The target is a carboxymuconolactone decarboxylase-like domain-containing protein from an unclassified Hydrogenophaga.

Target sequence: MTHPSKDISDMTGAHAAGVDVLHQLGWPIDSGFADMDPEFWRFTTGHLFGQVWARPGLSLRDRALVTLAVLLAVDADRGSMNHIRHAHNLGITEEEMRELIIQVGFYAGWPKGAHAMARFSAILNEPGSGWAAKAAAAKASHTAEQA

Starting minibinder: SERAEEIIQEIADEVRAAGPDEPLELFYALIDIIFAVENAPELTAADKKEIYRQQNAYQKEYLARR

Predicted starting complex, target first:
């Protein structure tokens, strides 16, 4: 099957695709990004999100899992925290995150796996995170069943 | 506000610490700051507008330095 290439000289199309991906990832695209410099945005995100993430060969969920595995294995700080913080928006569960971290720990070394677990634990407890809301809802349901 | 000034200084520090070949890492750092700004109940709309205006200016500074 042939994917006719879009005219990549049309940066408006790649920009729009990148914005759509970030929106689906649940990143804070609708607020602080309104004033982001267009050239900085295009340089940092237009190609990555608009031309790599938007490719149909892997789902957004699969791309997130691959990205997380790489970032955790190299112990990247800011990128890993961002992708962990928002992974729940793609249907990645708390259990799946733990499985991913275990896998990474055995292939990249357990110090990196331990650091990844510490990062995930910190994010689970962040006020306002979707992970915190999910954890609170699960605890409330468990308590109600035992009452 | 004092909190807004602290955040603006953090943006400046991140931009100036970022190497010329690390625009993606800077992007991630700024995303973290935007998330913090949007979840800070002590920041007014005027505070947020000024923070984002300064972020734009520092992003231009970064691009000019490259």
């Amino acid at each position: 099957m042939t994917h006719p290439s879009k005219d990549i000289s049309d940066m408006t199309g790649a920009h729009a695709a990148g914005v759509d991906v970030l929106h689906q990832l649940g990143w804070p695209i609708d607020s602080g990004f309104a004033d982001m410099d267009p050239e900085f945005w295009r340089f940092t995100t237009g190609h990555l999100f608009g031309q790599v993430w938007a490719r149909p060969g892997l789902s957004l969920r699969d791309r997130a899992l691959v990205t997380l595995a790489v970032l955790l294995a190299v112990d990247a700080d800011r990128g890993s925290m961002n992708h962990i913080r928002h992974a729940h928006n793609l249907g990645i569960t708390e259990e799946e995150m733990r499985e991913l971290i275990i896998q990474v720990g055995f292939y990249a070394g357990w110090p990196k796996g331990a650091h990844a677990m510490a990062r995930f634990s910190a994010i689970l407890n962040e006020p306002g995170s979707g992970w915190a809301a999910k954890a609170a809802a699960a605890k409330a349901s468990h308590t109600a069943e035992q009452a | 506000s004092e909190r807004a000034e602290e955040i603006i200084q953090e943006i400046a520090d991140e931009v100036r610490a970022a190497g010329p070949d690390e625009p993606l890492e800077l992007f991630y750092a700024l995303i973290d700051i935007i998330f913090a700004v949007e979840n800070a109940p002590e920041l007014t709309a005027a505070d947020k507008k000024e923070i984002y205006r300064q972020q734009n200016a520092y992003q231009k500074e970064y691009l000019a330095r490259r």

Nothing here was tested at the bench: the structures and all changes in binding are computed predictions.

Problem: What does F35L, in the binder's second helix, do to the starting design?

Solution: It is predicted to weaken binding. Leucine keeps the position hydrophobic but gives up the aromatic ring. Neither design can be placed reliably on the target, so no contact explains the drop. The starting design remains the baseline.

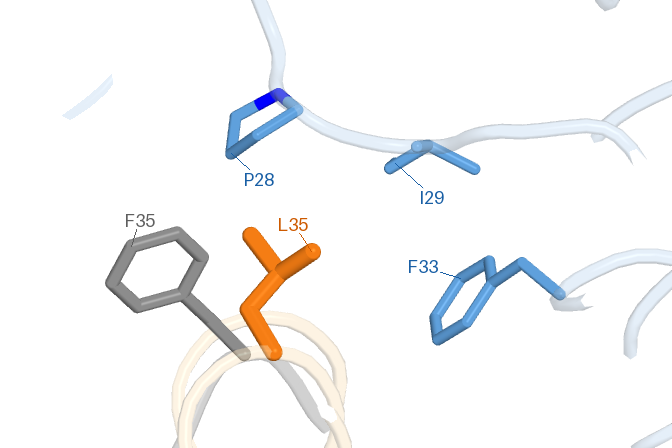
F35L near target P28, I29 and F33, with the old binder overlaid on the new pose (old side chain gray, new one orange, target residues blue). Only one of the repeated predictions is pictured each time, with dashes for its possible hydrogen bonds; the text goes by what most predictions agree on, which may be fewer bonds.

Problem: How does the binder respond to I34V in helix 2 with Y62G in helix 3?

Solution: Predicted binding is reduced. Both mutations remove hydrophobic bulk, and glycine tends to destabilize helices. The binding mode is still uncertain, so these are only possible causes, and the baseline stays.

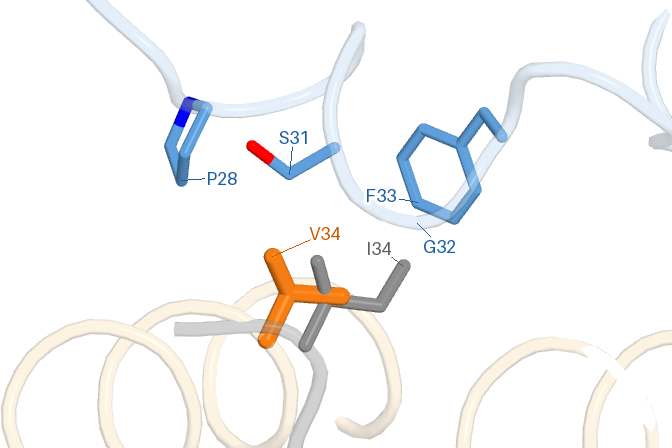
I34V beside target P28, S31, G32 and F33.

Problem: What about the neighboring helix 2 mutations L30F and I31A?

Solution: This pair is predicted to strengthen binding, and a well-defined complex appears. The binder's F30 lies against the target's M36 and F40, while its A31 meets the target's F33. A larger ring beside a smaller side chain may fit this hydrophobic patch better, though neither mutation can take the credit alone. The variant becomes the baseline.

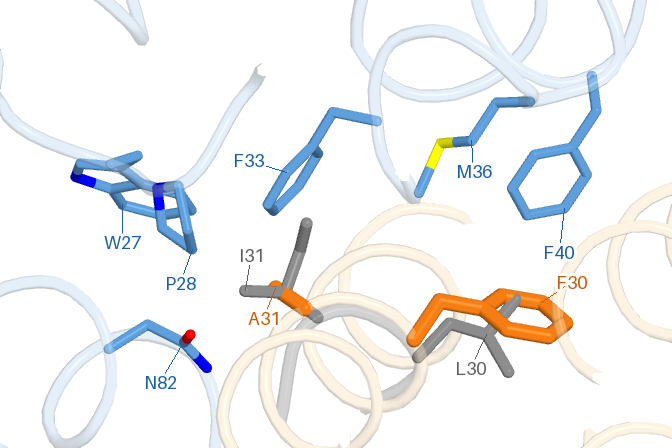
L30F and I31A among target W27, F33, M36 and F40.

Problem: What happens with F27M and F35Y, both in helix 2?

Solution: Predicted binding is essentially unchanged. The binder's F27 sits among the target's F33, M36, W41, T44, T45 and F49. Methionine keeps the threonines and trades the rest for the target's W27 and F40, suggesting that a flexible hydrophobic chain can adapt here. The binder's Y35 rests against the target's R85 and H86, just as F35 does. Neither mutation is kept.

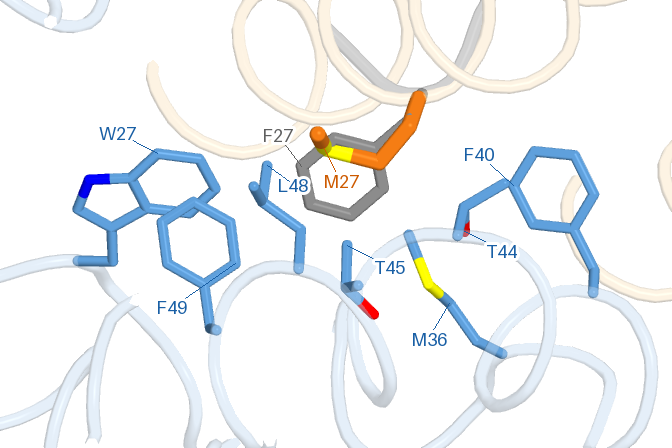
F27M with target W27, F40, T44 and T45.

Problem: What does D32Q, in the middle of helix 2, do?

Solution: Predicted binding is sharply reduced, and the complex is no longer well defined. The binder's D32 forms salt bridges with the target's R78 and R85 and a hydrogen bond to its N82. Glutamine can still hydrogen bond, but it is longer and neutral, which probably suits this positive site poorly. D32 stays.

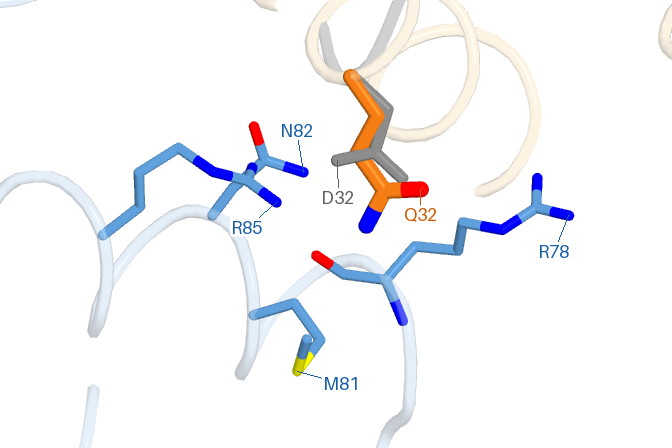
D32Q overlaid on the baseline's pose, near target R78, N82 and R85.

Problem: How do I34E and N39Q fare together in helix 2?

Solution: They are predicted to weaken binding greatly, leaving no dependable placement, and are discarded. In the baseline, binder I34 covers target G32 and F33, and binder N39 touches target G128. Putting a charge against a phenylalanine ring is a plausible cost, although the longer glutamine could also contribute.

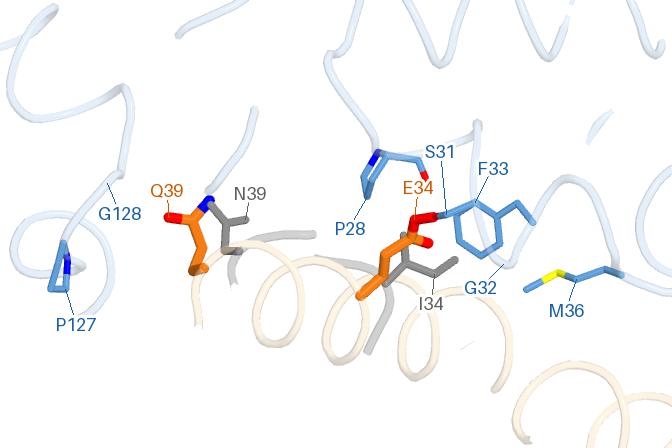
I34E and N39Q near target G32, F33 and G128.

Problem: What follows from E14M in helix 1 with F27E in helix 2?

Solution: Predicted binding is severely reduced and the docking becomes uncertain. Methionine cannot make the salt bridge that joins binder E14 to target R78. Glutamate at binder position 27 brings a charge into the largely nonpolar cluster around target F33, W41 and F49. Either could explain the loss, and both are dropped.

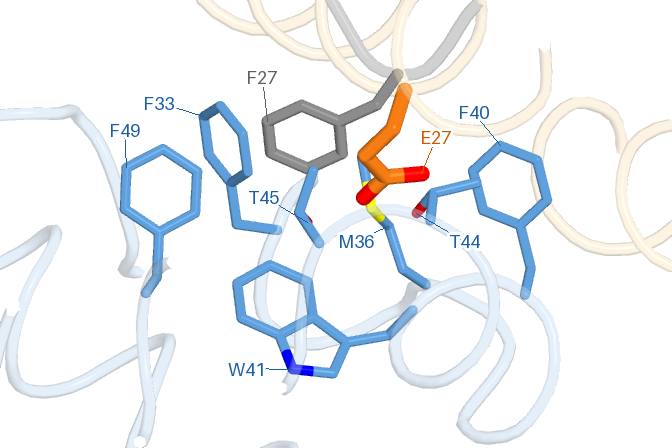
F27E overlaid on the baseline's pose, among target F33, M36, W41 and F49.

Problem: What if E14Q is combined with E25R, early in helix 2?

Solution: The combination is predicted to weaken binding substantially, with no clear binding mode, so the baseline stands. Binder E14 pairs with target R78, and binder E25 only grazes the target stretch from A76 to G79. Neutralizing one acid and reversing the other probably turns attraction to R78 into repulsion.

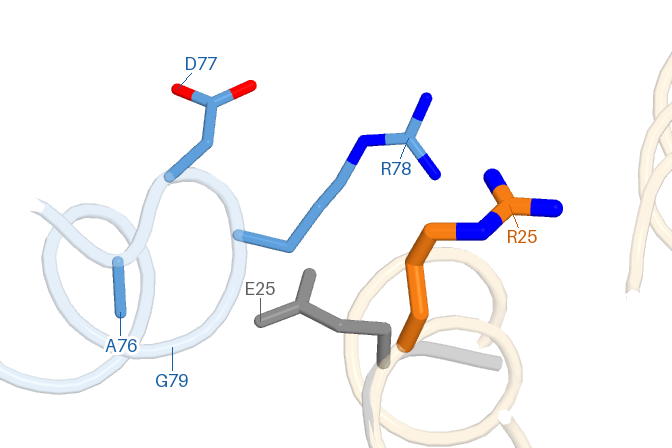
E25R overlaid on the baseline's pose, beside target A76, D77, R78 and G79.

Problem: How does the binder take E38S in helix 2 and Q59R in helix 3?

Solution: Predicted binding is much reduced, and the fit becomes unreliable. Binder E38 touches target S31, which a short serine may not reach. Binder Q59 lies against target M36 and F40 and hydrogen bonds to the backbone of target D37. Arginine might like the nearby acids, but it may be too long to reproduce that arrangement. Neither is retained.

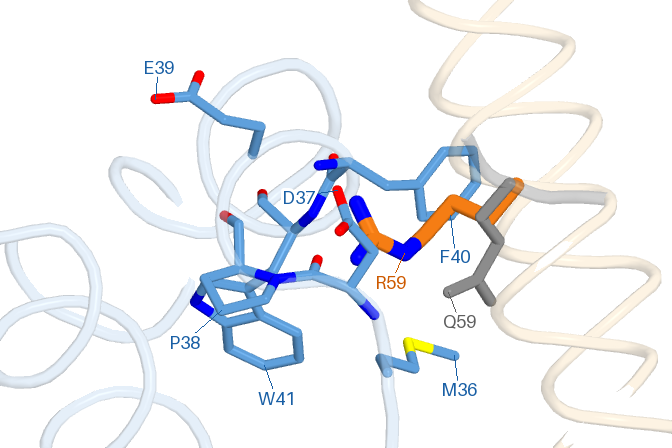
Q59R overlaid on the baseline's pose, near target M36, D37, E39 and F40.

Problem: What is the effect of L26R and E38Y, toward opposite ends of helix 2?

Solution: They are predicted to weaken binding markedly, and the complex loses definition. Binder L26 makes a hydrophobic contact with target F40, which a charged arginine may reproduce poorly. Tyrosine also adds a bulky ring where binder E38 meets target S31. The effects cannot be separated, and the baseline holds.

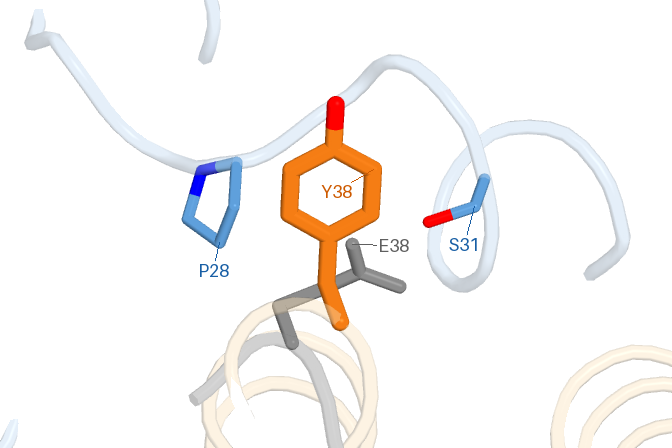
E38Y overlaid on the baseline's pose, with target P28 and S31.

Problem: What do L24F and F35S do in helix 2?

Solution: Predicted binding is heavily reduced, with no settled orientation, and the variant is set aside. Binder L24 touches target L48, where phenylalanine may be too large. Serine removes the ring that binder F35 presents to target R85 and H86. Since tyrosine is tolerated there and leucine fares worse in the starting design, an aromatic ring seems preferred.

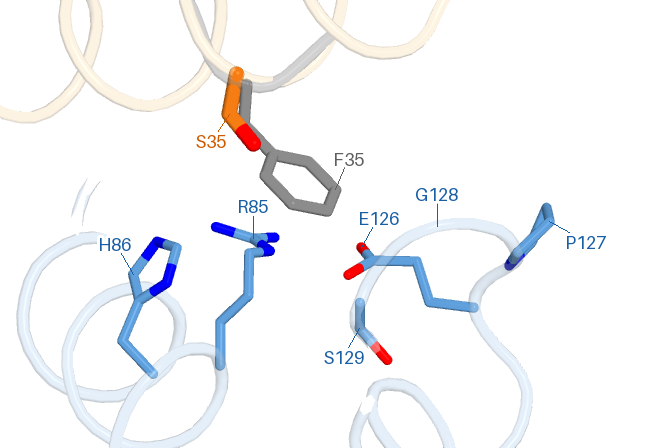
F35S overlaid on the baseline's pose, near target R85, H86 and E126.

Problem: How does F27L perform alongside K60N in helix 3?

Solution: This variant is predicted to weaken binding considerably and has no trustworthy placement. Leucine is hydrophobic, but may not fill the site of binder F27, around target F33 and F49, as the longer methionine can. Asparagine also removes the salt bridge from binder K60 to target D37, so leucine need not be the cause. Both original residues stay.

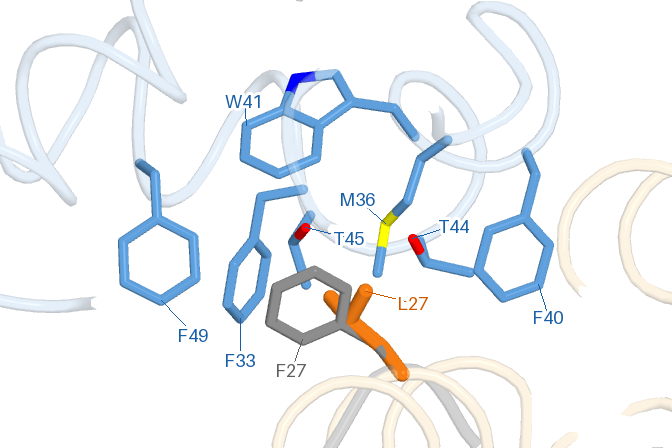
F27L overlaid on the baseline's pose, among target F33, M36, W41 and F49.

Problem: What comes of T44D, in the binder's loop before helix 3, with Q54R in that helix?

Solution: Predicted binding is greatly improved, and this becomes the baseline. Neither position has a lasting contact with the target, before or after. Elsewhere, binder L24 gains a contact with target T45, and binder E25 gains a hydrogen bond to the backbone of target G79. The effect seems indirect, perhaps through a steadier fold, since aspartate can cap the start of a helix. The contacts do not show which mutation matters.

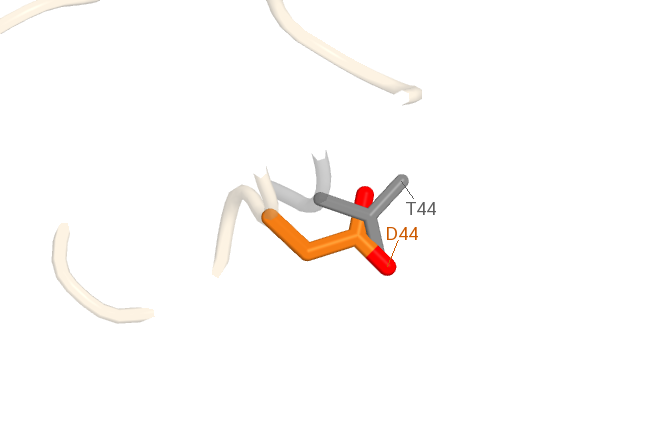
T44D, with no target residue close enough to draw.

Problem: What happens when helix 2 carries E25M and Y28Q?

Solution: The pair is predicted to weaken binding drastically, and the docking is no longer reliable. Binder E25 hydrogen bonds to the backbone of target R78 and G79, which methionine's side chain cannot match. Binder Y28 nestles among target W27, F49, R78, G79, N82 and H83, hydrogen bonding to H83 and, through its own backbone, to N82. Glutamine is polar too, but lacks the ring that probably fills this site. Neither is adopted.

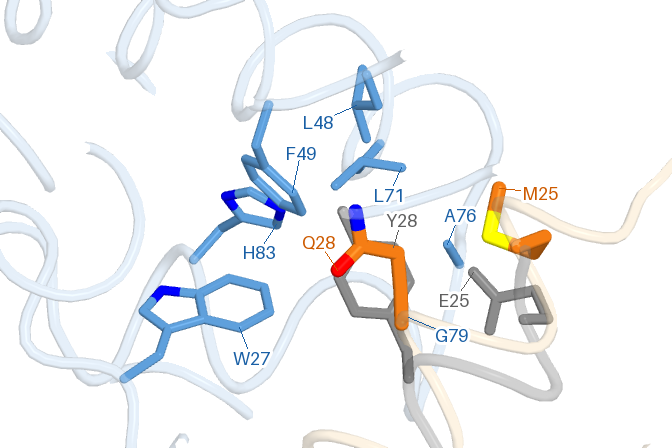
E25M and Y28Q near target W27, F49, G79 and H83.

Problem: What do F30L and A31I, restoring the starting residues, do in this baseline?

Solution: Predicted binding is strongly reduced, and the placement is uncertain again. The ring that binder F30 sets against target M36 and F40 is gone, and a branched side chain replaces binder A31 next to target F33. The F30 and A31 pair evidently still matters with D44 and R54 in the binder, and it stays.

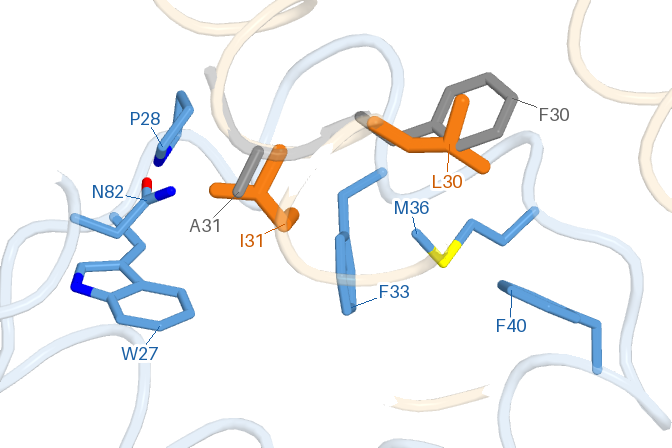
F30L and A31I among target F33, M36 and F40.

Problem: How about A31V with Q55M in helix 3?

Solution: These are predicted to weaken binding sharply, with no well-defined complex, and are dropped. Valine, like isoleucine, may crowd target F33 where binder A31 fits. However, methionine also removes the hydrogen bond from binder Q55 to the backbone of target G32, so the case for alanine is only suggestive.

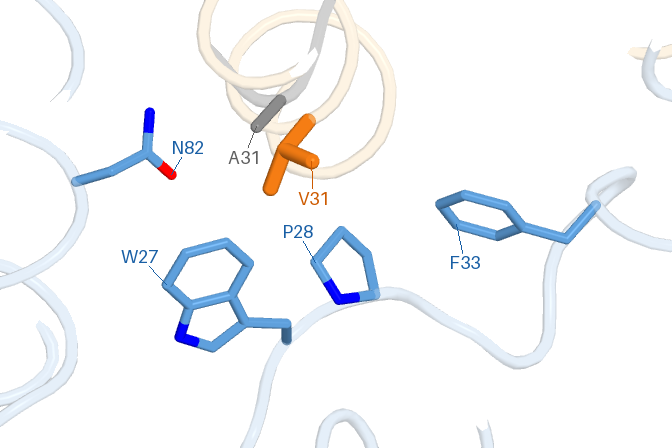
A31V near target W27, P28, F33 and N82.

Problem: What does N39G do on its own, late in helix 2?

Solution: Predicted binding is greatly reduced, though the binder still docks. Binder N39 touches target G128, whereas glycine has no stable partner. Farther away, binder L24 loses target T45, and binder E25 loses its contact with target R78 and its hydrogen bond to target G79. New contacts, from binder F27 to target W27 and binder A29 to target R78, do not compensate. Glycine may loosen the helix and shift how it sits, so N39 is kept.

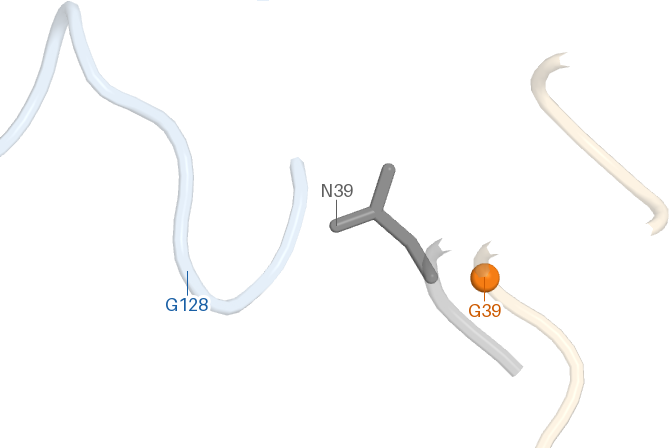
N39G beside target G128.

Problem: What is the result of L26F with D32E in helix 2?

Solution: The variant is predicted to weaken binding severely, and its orientation becomes unclear. Glutamate keeps the charge that binder D32 offers to target R78, N82 and R85, but reaches farther. Taken with D32Q, this hints that length matters here. A bulkier ring where binder L26 meets target F40 could also be responsible. The baseline is unchanged.

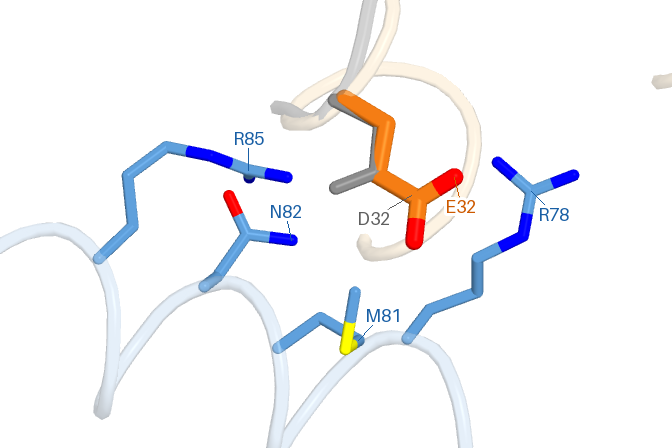
D32E overlaid on the baseline's pose, near target R78, N82 and R85.

Problem: What does A4K, near the start of helix 1, do?

Solution: Predicted binding is improved, and the mutation is kept. Neither alanine nor lysine holds a contact with the target, so the interface does not explain the gain. Lysine might favor the binder's own fold by pairing with nearby glutamates.

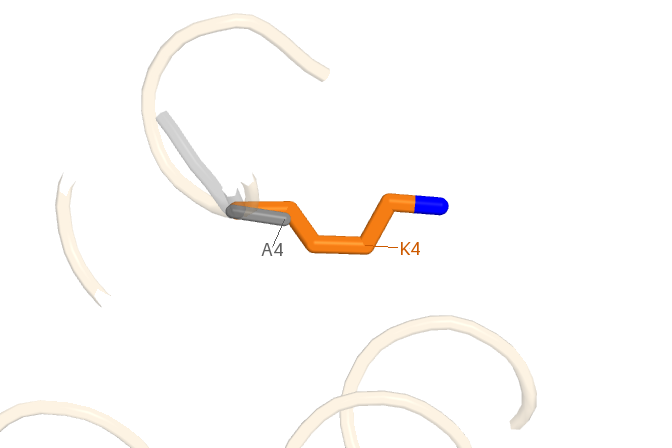
A4K, with no target residue within drawing range.

The best design carries A4K, L30F, I31A, T44D and Q54R. It has a well-defined modelled interface, and its predicted binding is far better than at the start.

Final minibinder: SERKEEIIQEIADEVRAAGPDEPLELFYAFADIIFAVENAPELDAADKKEIYRRQNAYQKEYLARR

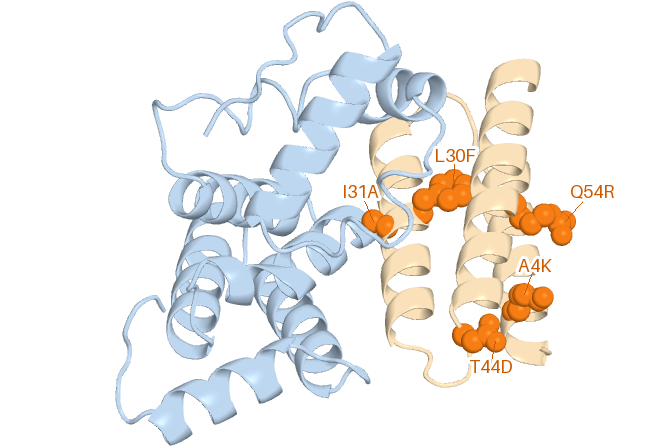
The final complex, with the target pale blue, the binder pale orange and the side chains that differ from the start as orange spheres.

For this target, the predictions favor a hydrophobic face on binder helix 2. Position 27 takes phenylalanine, or possibly methionine, near target T44 and T45. Binder Y28 supplies a ring and a hydrogen bond at target H83. Binder L26 and F30 cover target F40, while the small A31 and nonpolar I34 meet target F33. An aromatic residue at binder position 35 suits target R85 and H86.

Around that core, the predictions favor acids facing the target's arginines: binder E14 and E25 at R78, and the short D32 at N82 and R85. Helix 3 answers the target's acids, with binder K60 at D37 and the tail residue R66 at E39. Binder Q55, N56 and Q59 hydrogen bond to the backbone of the target's G32 to D37 loop. Away from the interface, binder K4 and the D44 and R54 pair are also favored.

The clearest things to avoid are D32Q and N39G, each predicted to weaken binding greatly on its own. Paired mutations also argue, less directly, against charges in the hydrophobic face, branched side chains at binder position 31, and removing the rings or salt bridges that meet the target.